# Nanobody mutations against a YdhG-like protein from Endozoicomonas

The site on this target, a YdhG-like domain-containing protein from Endozoicomonas, mixes greasy and charged chemistry. Valine, methionine and phenylalanine side chains lie close to acidic ones, along a helix and its neighbouring loops. A binder has to cover the nonpolar surface without stranding carboxylates away from water or a polar partner.

Target sequence (possibly one domain of the protein): MKDFSTQRIAVFMMDLQSTEAERYDMALKIRDMYFNVDPDVIEDIKYGGLVFSKGQKLIGGLFFYQSHASIEFSEGASLSDPDSVLEGKGKLRRHIKIMSYQDIQTKNVSSYVKEALAQHKADS

Starting nanobody: QVQLVESGGGLVQTGDSLRLSCAASGRTSGLNWMGWFRQAPGKERELVAAIFLNTGSAYYADFAKGRFTISRDNAKNMLYLRMSSLKPEDTAVYYCAAYKRRYRGRPRKYTDYWGQGTQVTVSS

Predicted structure:
Amino acid sequence: MKDFSTQRIAVFMMDLQSTEAERYDMALKIRDMYFNVDPDVIEDIKYGGLVFSKGQKLIGGLFFYQSHASIEFSEGASLSDPDSVLEGKGKLRRHIKIMSYQDIQTKNVSSYVKEALAQHKADS
Amino acid sequence: QVQLVESGGGLVQTGDSLRLSCAASGRTSGLNWMGWFRQAPGKERELVAAIFLNTGSAYYADFAKGRFTISRDNAKNMLYLRMSSLKPEDTAVYYCAAYKRRYRGRPRKYTDYWGQGTQVTVSS
């Protein structure tokens, strides 16, 4: 029996692959970052975007707006932010604004994903 | 806003072929893709095949590859699913679906439209 969340992921990725190639590449890259750090992370489609959780706790996600993408961290306020790329005025949530695929590398997104996942392992 | 009407279901024998049709009407401009889903008794709805309206490319679930063909007649606003080499496990209600992406100043969202479904029963 197919996992319902797996079907939602497949539809999301299929749509990107066929119509928005750069955003497809962004989604593949972000998924790879999460699973390379923690293969037990759970991915799903929520709030219109690709989200990643540990247990019941939402870690972060990738969301596409009309002219940019947003890489969000639910407890982004606790991240060290050595590259000064975190934005947001909320109590805990922060995001990295992505204007092109290259921003994922130049804004060092992989280090933020690694830190976010490490913080949740320490809390469990 | 978009109306989808399926037809062509029925009772067939193992090994038979069957063609399902879906007539789309209403505000069909701006649709991003159309597809077929199925739901067998006691199972969750699953994607069978999709066709992307801007490129014409198709996606197939693993169980459908080599046996099912999705196609579209743009002039008639018709979507088809040709099913061959049918098996009893293909017995299900088959649904036509259409999807439209929208941004409206928020993260990308999908609006989905569904037909009423057509029963396909494959006897041994």
């Amino acid at each position: 029996m197919k996992d319902f969340s797996t079907q939602r992921i497949a539809v999301f990725m299929m749509d990107l692959q066929s119509t928005e190639a750069e955003r497809y590449d962004m989604a593949l890259k972000i998924r790879d970052m999460y699973f390379n750090v923690d293969p037990d992370v759970i991915e799903d489609i929520k709030y219109g975007g690709l989200v990643f959780s540990k247990g019941q706790k939402l870690i972060g996600g990738l969301f596409f707006y009309q002219s940019h993408a947003s890489i969000e961290f639910s407890e982004g306020a606790s991240l060290s932010d050595p590259d000064s790329v975190l934005e947001g005025k909320g109590k805990l949530r922060r995001h990295i604004k992505i204007m092109s695929y290259q921003d994922i590398q130049t804004k060092n997104v992989s280090s933020y994903v690694k830190e976010a996942l490490a913080q949740h392992k320490a809390d469990s | 806003q978009v109306q989808l009407v399926e037809s062509g279901g029925g009772l067939v024998q193992t090994g038979d072929s069957l063609r399902l049709s879906c007539a789309a009407s209403g505000r069909t401009s701006g649709l991003n893709w159309m597809g077929w889903f199925r739901q067998a008794p006691g199972k969750e709805r699953e994607l069978v095949a999709a066709i992307f309206l801007n490129t014409g490319s198709a996606y197939y679930a693993d169980f459908a590859k080599g046996r099912f063909t999705i196609s579209r007649d743009n002039a008639k606003n018709m979507l088809y699913l040709r099913m061959s080499s049918l098996k009893p496990e293909d017995t299900a209600v088959y649904y036509c679906a259409a999807y439209k992406r929208r941004y409206r100043g928020r993260p990308r969202k999908y609006t989905d439209y569904w037909g009423q479904g057509t029963q396909v029963t494959v006897s041994s």

All structures and effects on binding described here are computed predictions, not laboratory measurements. Numbering runs sequentially along each chain rather than following an antibody scheme. Each trial mutates the template, meaning the best nanobody so far, and is compared with it.

## Trial 1: histidine in place of Phe52, glycine in place of Arg106, aspartate in place of Arg108

Phe52 lies in the nanobody's CDR2 loop and both arginines in CDR3. The starting design has no reliable docking position, so their contacts are unknown. Predicted binding is reduced. The variant also fails to settle on the target, leaving no contacts to explain the decline.

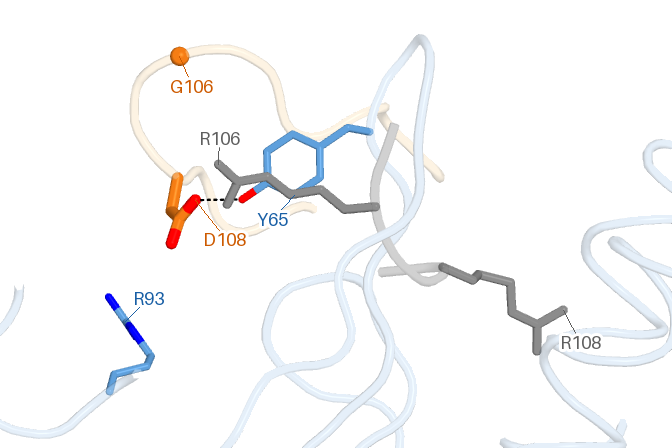
Glycine in place of Arg106 and aspartate in place of Arg108 near target Tyr65 and Arg93, with the old binder laid onto the new pose (old side chains gray, new ones orange, target residues blue). These views use one predicted model apiece and draw its polar contacts as dashes; the discussion ignores those that don't recur across predictions.

## Trial 2: histidine in place of Phe52

This mutation alone swaps a nonpolar CDR2 ring, with no known contacts, for a smaller one that can hydrogen bond. It is predicted to be harmful. Placement remains uncertain, so histidine by itself does not appear to anchor the starting design.

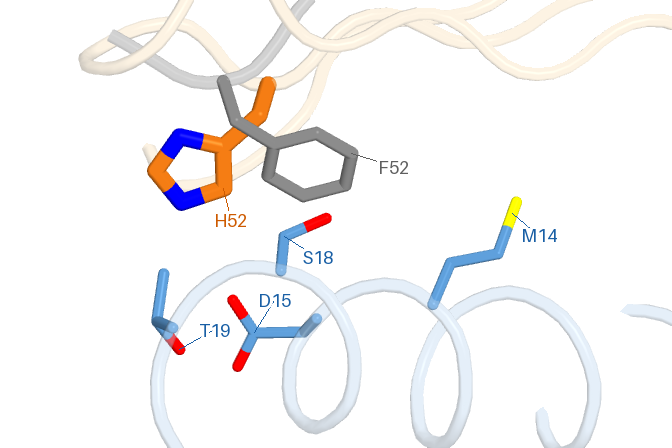
Histidine in place of Phe52, with target Met14, Asp15, Ser18 and Thr19.

## Trial 3: tyrosine in place of Asn32

Asn32 is a small polar CDR1 residue whose partners, if any, are unknown. The variant is expected to be a weaker binder. The added ring produces no dependable pose, and the reason for the drop is unclear. The starting design remains the template.

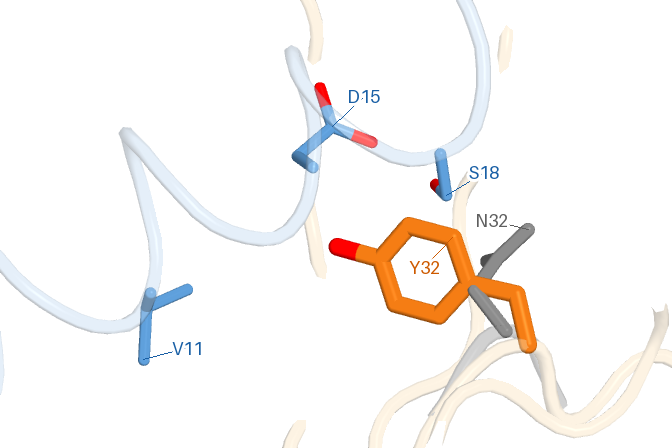
Tyrosine in place of Asn32 near target Val11, Asp15 and Ser18, with the old binder laid onto the new pose.

## Trial 4: phenylalanine in place of Trp33, histidine in place of Phe52, glycine in place of Pro107

These positions span CDR1, CDR2 and CDR3, and none has established contacts. Predicted binding is improved, and all three mutations enter the template.

A defined pose now emerges. Phe33 rests against Val11, Met14 and Asp15 of the target helix, while His52 hydrogen bonds to the target's Asp15 and Ser18. Gly107 only grazes target Gly48 and Phe64. A smaller ring at 33 and a more flexible CDR3 may let the nanobody seat itself, but no mutation can be credited individually. Histidine was unfavorable alone, so any benefit from it probably depends on its companions.

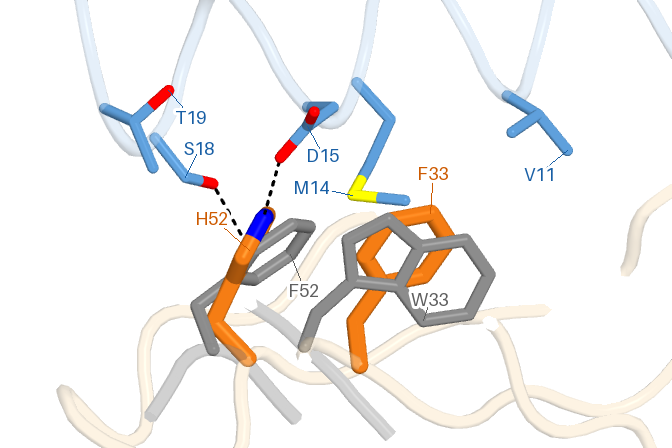
Histidine in place of Phe52 and phenylalanine in place of Trp33, with target Val11, Met14, Asp15, Ser18 and Thr19.

## Trial 5: histidine in place of both Arg106 and Arg108, asparagine in place of Asp112

All three positions are in CDR3. Arg106 lies against the target's Phe63 and Tyr65 and forms a salt bridge with its Glu72, but also approaches its positively charged Arg93. Arg108 touches target Phe12, pairs with Asp15 and Glu20, and makes a backbone hydrogen bond to Gly48. Asp112 has no lasting contact.

The combination is predicted to be harmful and is dropped. The pose becomes uncertain, perhaps because the histidines give up the salt bridges without fitting well enough to compensate.

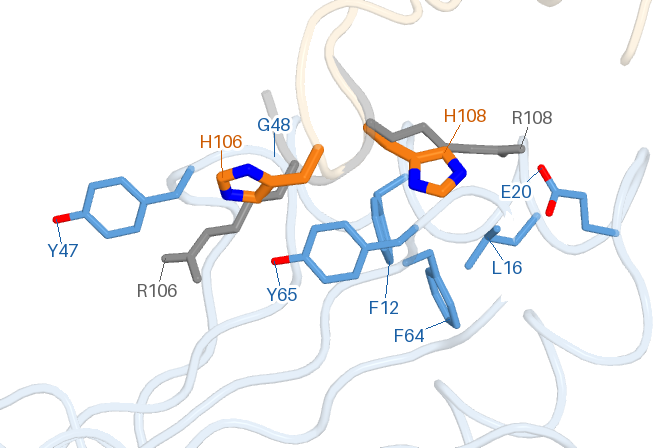
Histidine in place of Arg106 and Arg108, with target residues including Phe12, Glu20, Phe64 and Tyr65.

## Trial 6: serine in place of Thr55, glycine in place of Arg106, leucine in place of Arg108

Thr55 in CDR2 makes no persistent contact, and the arginines hold the salt bridges and aromatic contacts just described. This variant is expected to be a much stronger binder and becomes the template.

Leu108 sits against target Phe12, and its backbone hydrogen bonds to that of target Phe64. Gly106 skims the surface around target Tyr65, and Ser55 stays out of contact. In the nanobody framework, Phe37 gains target Val11, and Glu44 reaches target Phe4 and Thr6, although the nanobody's Tyr110 loses Val11.

The arginines' salt bridges are therefore dispensable in this combination. Leucine may suit the nonpolar Phe12 better, and glycine may relieve repulsion from target Arg93, but their contributions cannot be separated.

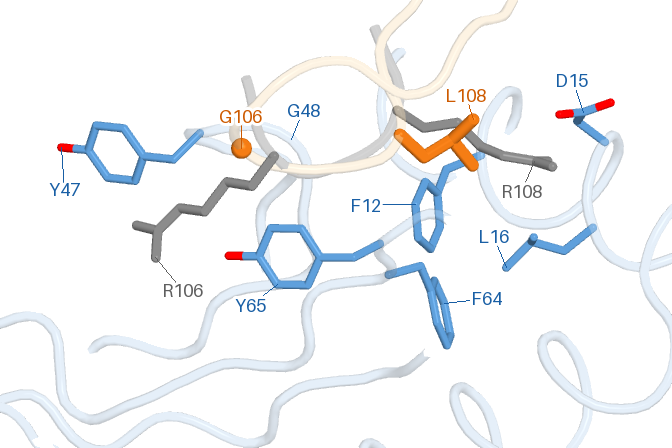
Leucine in place of Arg108 and glycine in place of Arg106, with target residues including Phe12, Tyr47, Phe64 and Tyr65.

## Trial 7: leucine in place of Tyr110

Tyr110 in CDR3 touches the target's Phe12 and Asp15 and hydrogen bonds to the latter. Predicted binding is essentially unchanged, and the template keeps tyrosine.

Leucine retains only the packing against Asp15. The nanobody's Asn32 picks up a hydrogen bond to that aspartate, while His52 switches its bonding to target Ser18 and the Met14 backbone. This rearrangement may offset the lost hydroxyl and some lost packing.

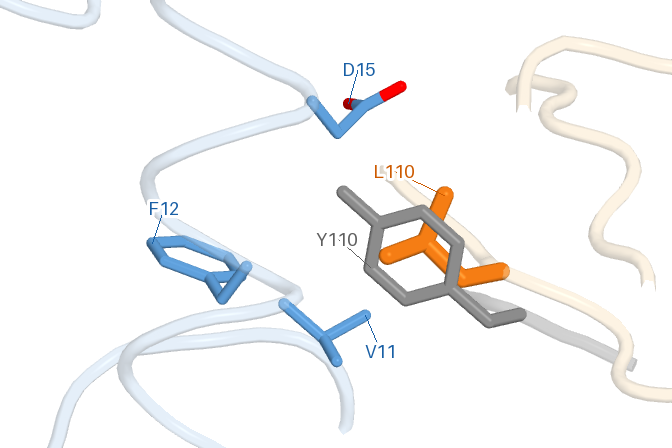
Leucine in place of Tyr110, with target Val11, Phe12 and Asp15.

## Trial 8: tryptophan in place of Tyr99

Tyr99, near the start of CDR3, packs against target Val11. Enlarging the ring is predicted to be very harmful.

Tryptophan still reaches Val11, but the framework's Glu44 loses target Phe4 and Thr6, and its Leu47 loses target Ala10. The bulkier ring probably pushes the framework away from the helix.

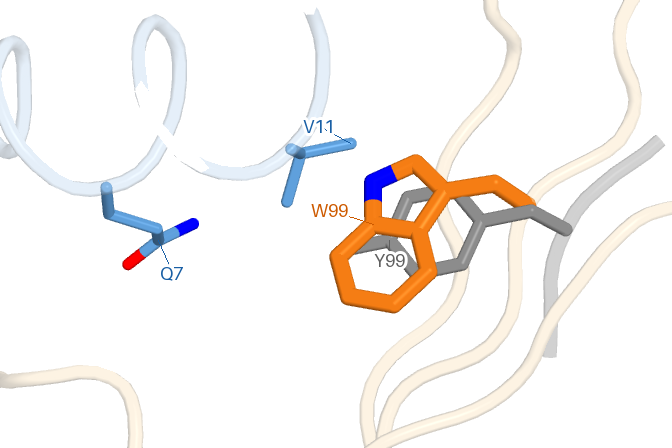
Tryptophan in place of Tyr99, with target Gln7 and Val11.

## Trial 9: asparagine in place of Arg101

Arg101 in CDR3 forms salt bridges with the target's Asp15 and Glu20. With asparagine, predicted binding is sharply reduced.

No reliable pose remains. Asparagine is short and neutral, so it probably cannot span or balance the two carboxylates, a role that may matter more now that Arg108 is gone.

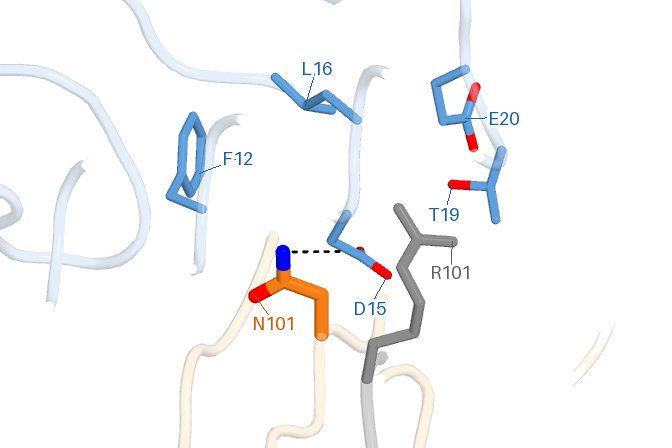
Asparagine in place of Arg101, with target residues including Asp15 and Glu20.

## Trial 10: methionine in place of Tyr59, histidine in place of Tyr99, phenylalanine in place of Tyr110

Tyr59 in CDR2 covers target Met14, Tyr99 covers target Val11, and Tyr110 meets target Phe12 and Asp15. The result is expected to be a far weaker binder.

The nanobody no longer docks convincingly. Since leucine was tolerated at 110, suspicion falls more on positions 59 and 99, although this trial cannot distinguish them.

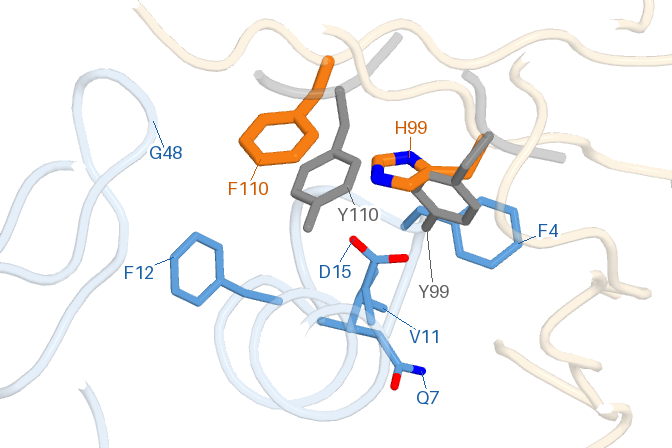
Phenylalanine in place of Tyr110 and histidine in place of Tyr99, with target residues including Val11, Phe12 and Asp15.

## Trial 11: serine in place of Gly105

Gly105 in CDR3 only brushes target Tyr65. The mutation is predicted to be helpful, and serine joins the template.

Serine makes the same faint contact, so the contacts do not explain the gain. An effect on the loop's shape is possible.

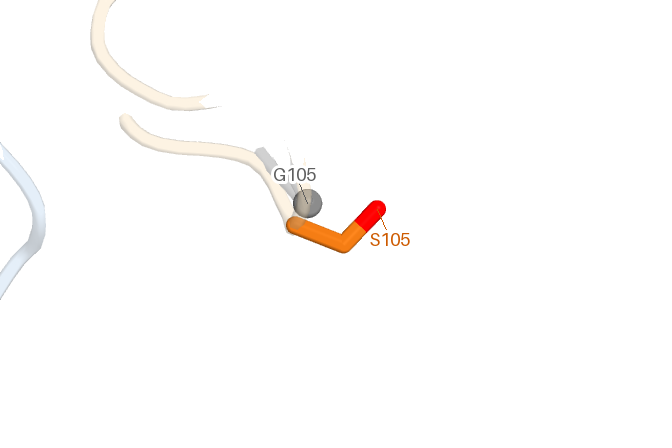
Serine in place of Gly105, with no target residue close enough to be drawn.

## Trial 12: serine in place of Gly30, threonine in place of Ala58, glutamine in place of Lys109

These residues, in CDR1, CDR2 and CDR3 respectively, have no regular contact with the target. Predicted binding is reduced.

Their replacements also stay clear, yet the framework's Glu44 loses target Phe4 and Thr6, and its Arg45 loses target Met1. The effect seems indirect, perhaps through loop shape or overall charge.

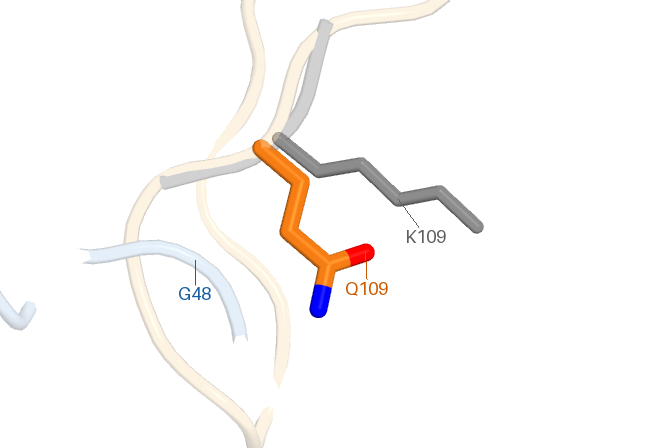
Glutamine in place of Lys109, with target Gly48.

## Trial 13: alanine in place of Tyr99

This mutation removes the ring that lies on target Val11. The variant is expected to be a much weaker binder.

Its placement becomes unreliable, probably because alanine leaves a gap against the helix. Together with the tryptophan result, this suggests a space that closely matches tyrosine's size.

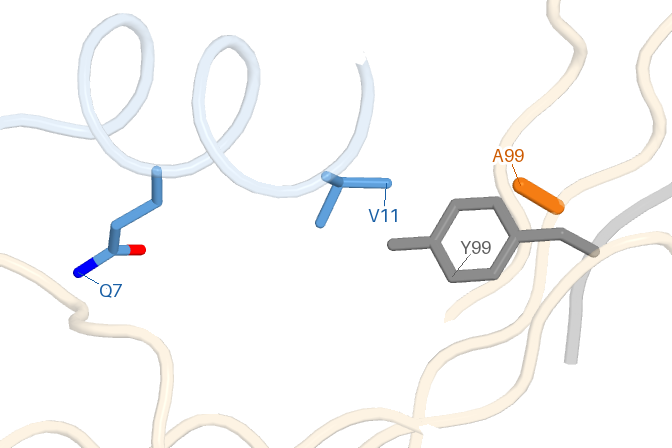
Alanine in place of Tyr99, with target Gln7 and Val11.

## Trial 14: alanine in place of Ser105

Ser105 has only a glancing contact with target Tyr65. Removing its hydroxyl is predicted to be strongly harmful.

Alanine keeps that contact, but the framework's Phe37 loses target Val11, and Glu44 again loses target Phe4 and Thr6. Nothing local explains this. Glycine's flexibility and serine's hydroxyl may each permit a loop shape that alanine disfavors.

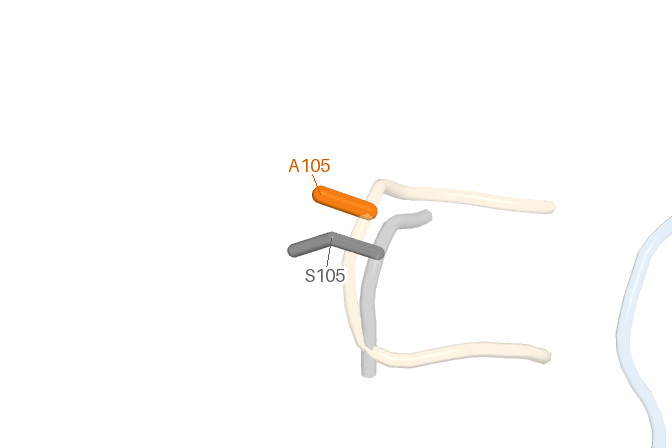
Alanine in place of Ser105, with no target residue close enough to be drawn.

## Trial 15: glutamate in place of Tyr99, alanine in place of Tyr103, arginine in place of Gly107

Within CDR3, Tyr99 covers target Val11, and Gly107 lightly touches target Phe64 and Tyr65. Tyr103 hydrogen bonds to the target's Glu20 and Arg23 and packs against its Phe64, Tyr65 and Gln66. Predicted binding is greatly reduced.

No clear pose survives. Putting a charge beside Val11, removing a well-connected ring and crowding the loop could each contribute.

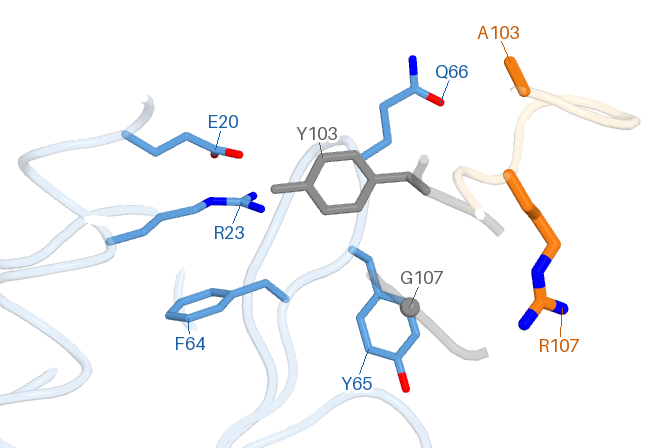
Alanine in place of Tyr103 and arginine in place of Gly107, with the variant laid onto the earlier design's pose beside target Glu20, Arg23, Phe64, Tyr65 and Gln66.

## The resulting nanobody

The best design comes from trial 11 and carries Phe33, His52, Ser55, Ser105, Gly106, Gly107 and Leu108. It is expected to be a far stronger binder than the start, though its modelled interface is only moderately certain.

Final nanobody: QVQLVESGGGLVQTGDSLRLSCAASGRTSGLNFMGWFRQAPGKERELVAAIHLNSGSAYYADFAKGRFTISRDNAKNMLYLRMSSLKPEDTAVYYCAAYKRRYRSGGLKYTDYWGQGTQVTVSS

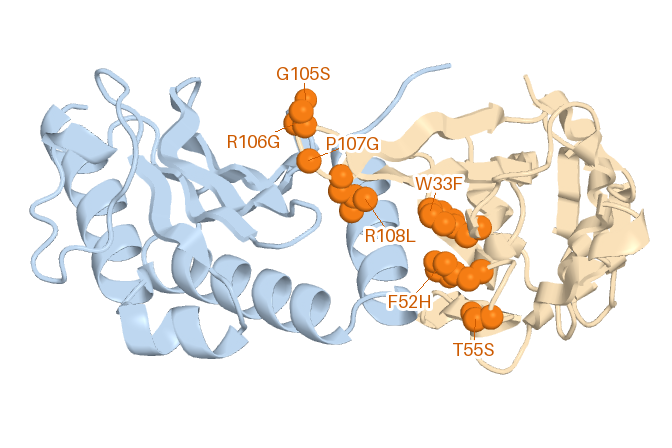
The final complex, with the target pale blue, the nanobody pale orange and side chains that differ from the start as orange spheres.

## What this target wants from a binder

The predictions favor well-fitted nonpolar cover for the target's Ala10, Val11, Phe12 and Met14, supplied by the nanobody's Phe33, Phe37, Leu47, Tyr59, Tyr99 and Leu108. Of these, only Tyr99 was varied alone, and both larger and smaller replacements fare badly.

The target's Asp15 and Glu20 appear to need a long, positive partner at nanobody position 101. His52 and Tyr103 add hydrogen bonds, with Tyr103 also covering the surface around target Phe64. Position 110 accepts tyrosine or leucine.

In CDR3, the predictions favor serine at 105 and, as a group, glycines at 106 and 107 followed by leucine. They argue against alanine at 105, asparagine at 101 and resizing Tyr99. They also caution against disturbing the framework's Glu44 and Arg45 contacts with the target's N-terminal region, since losses there accompany several drops in predicted binding.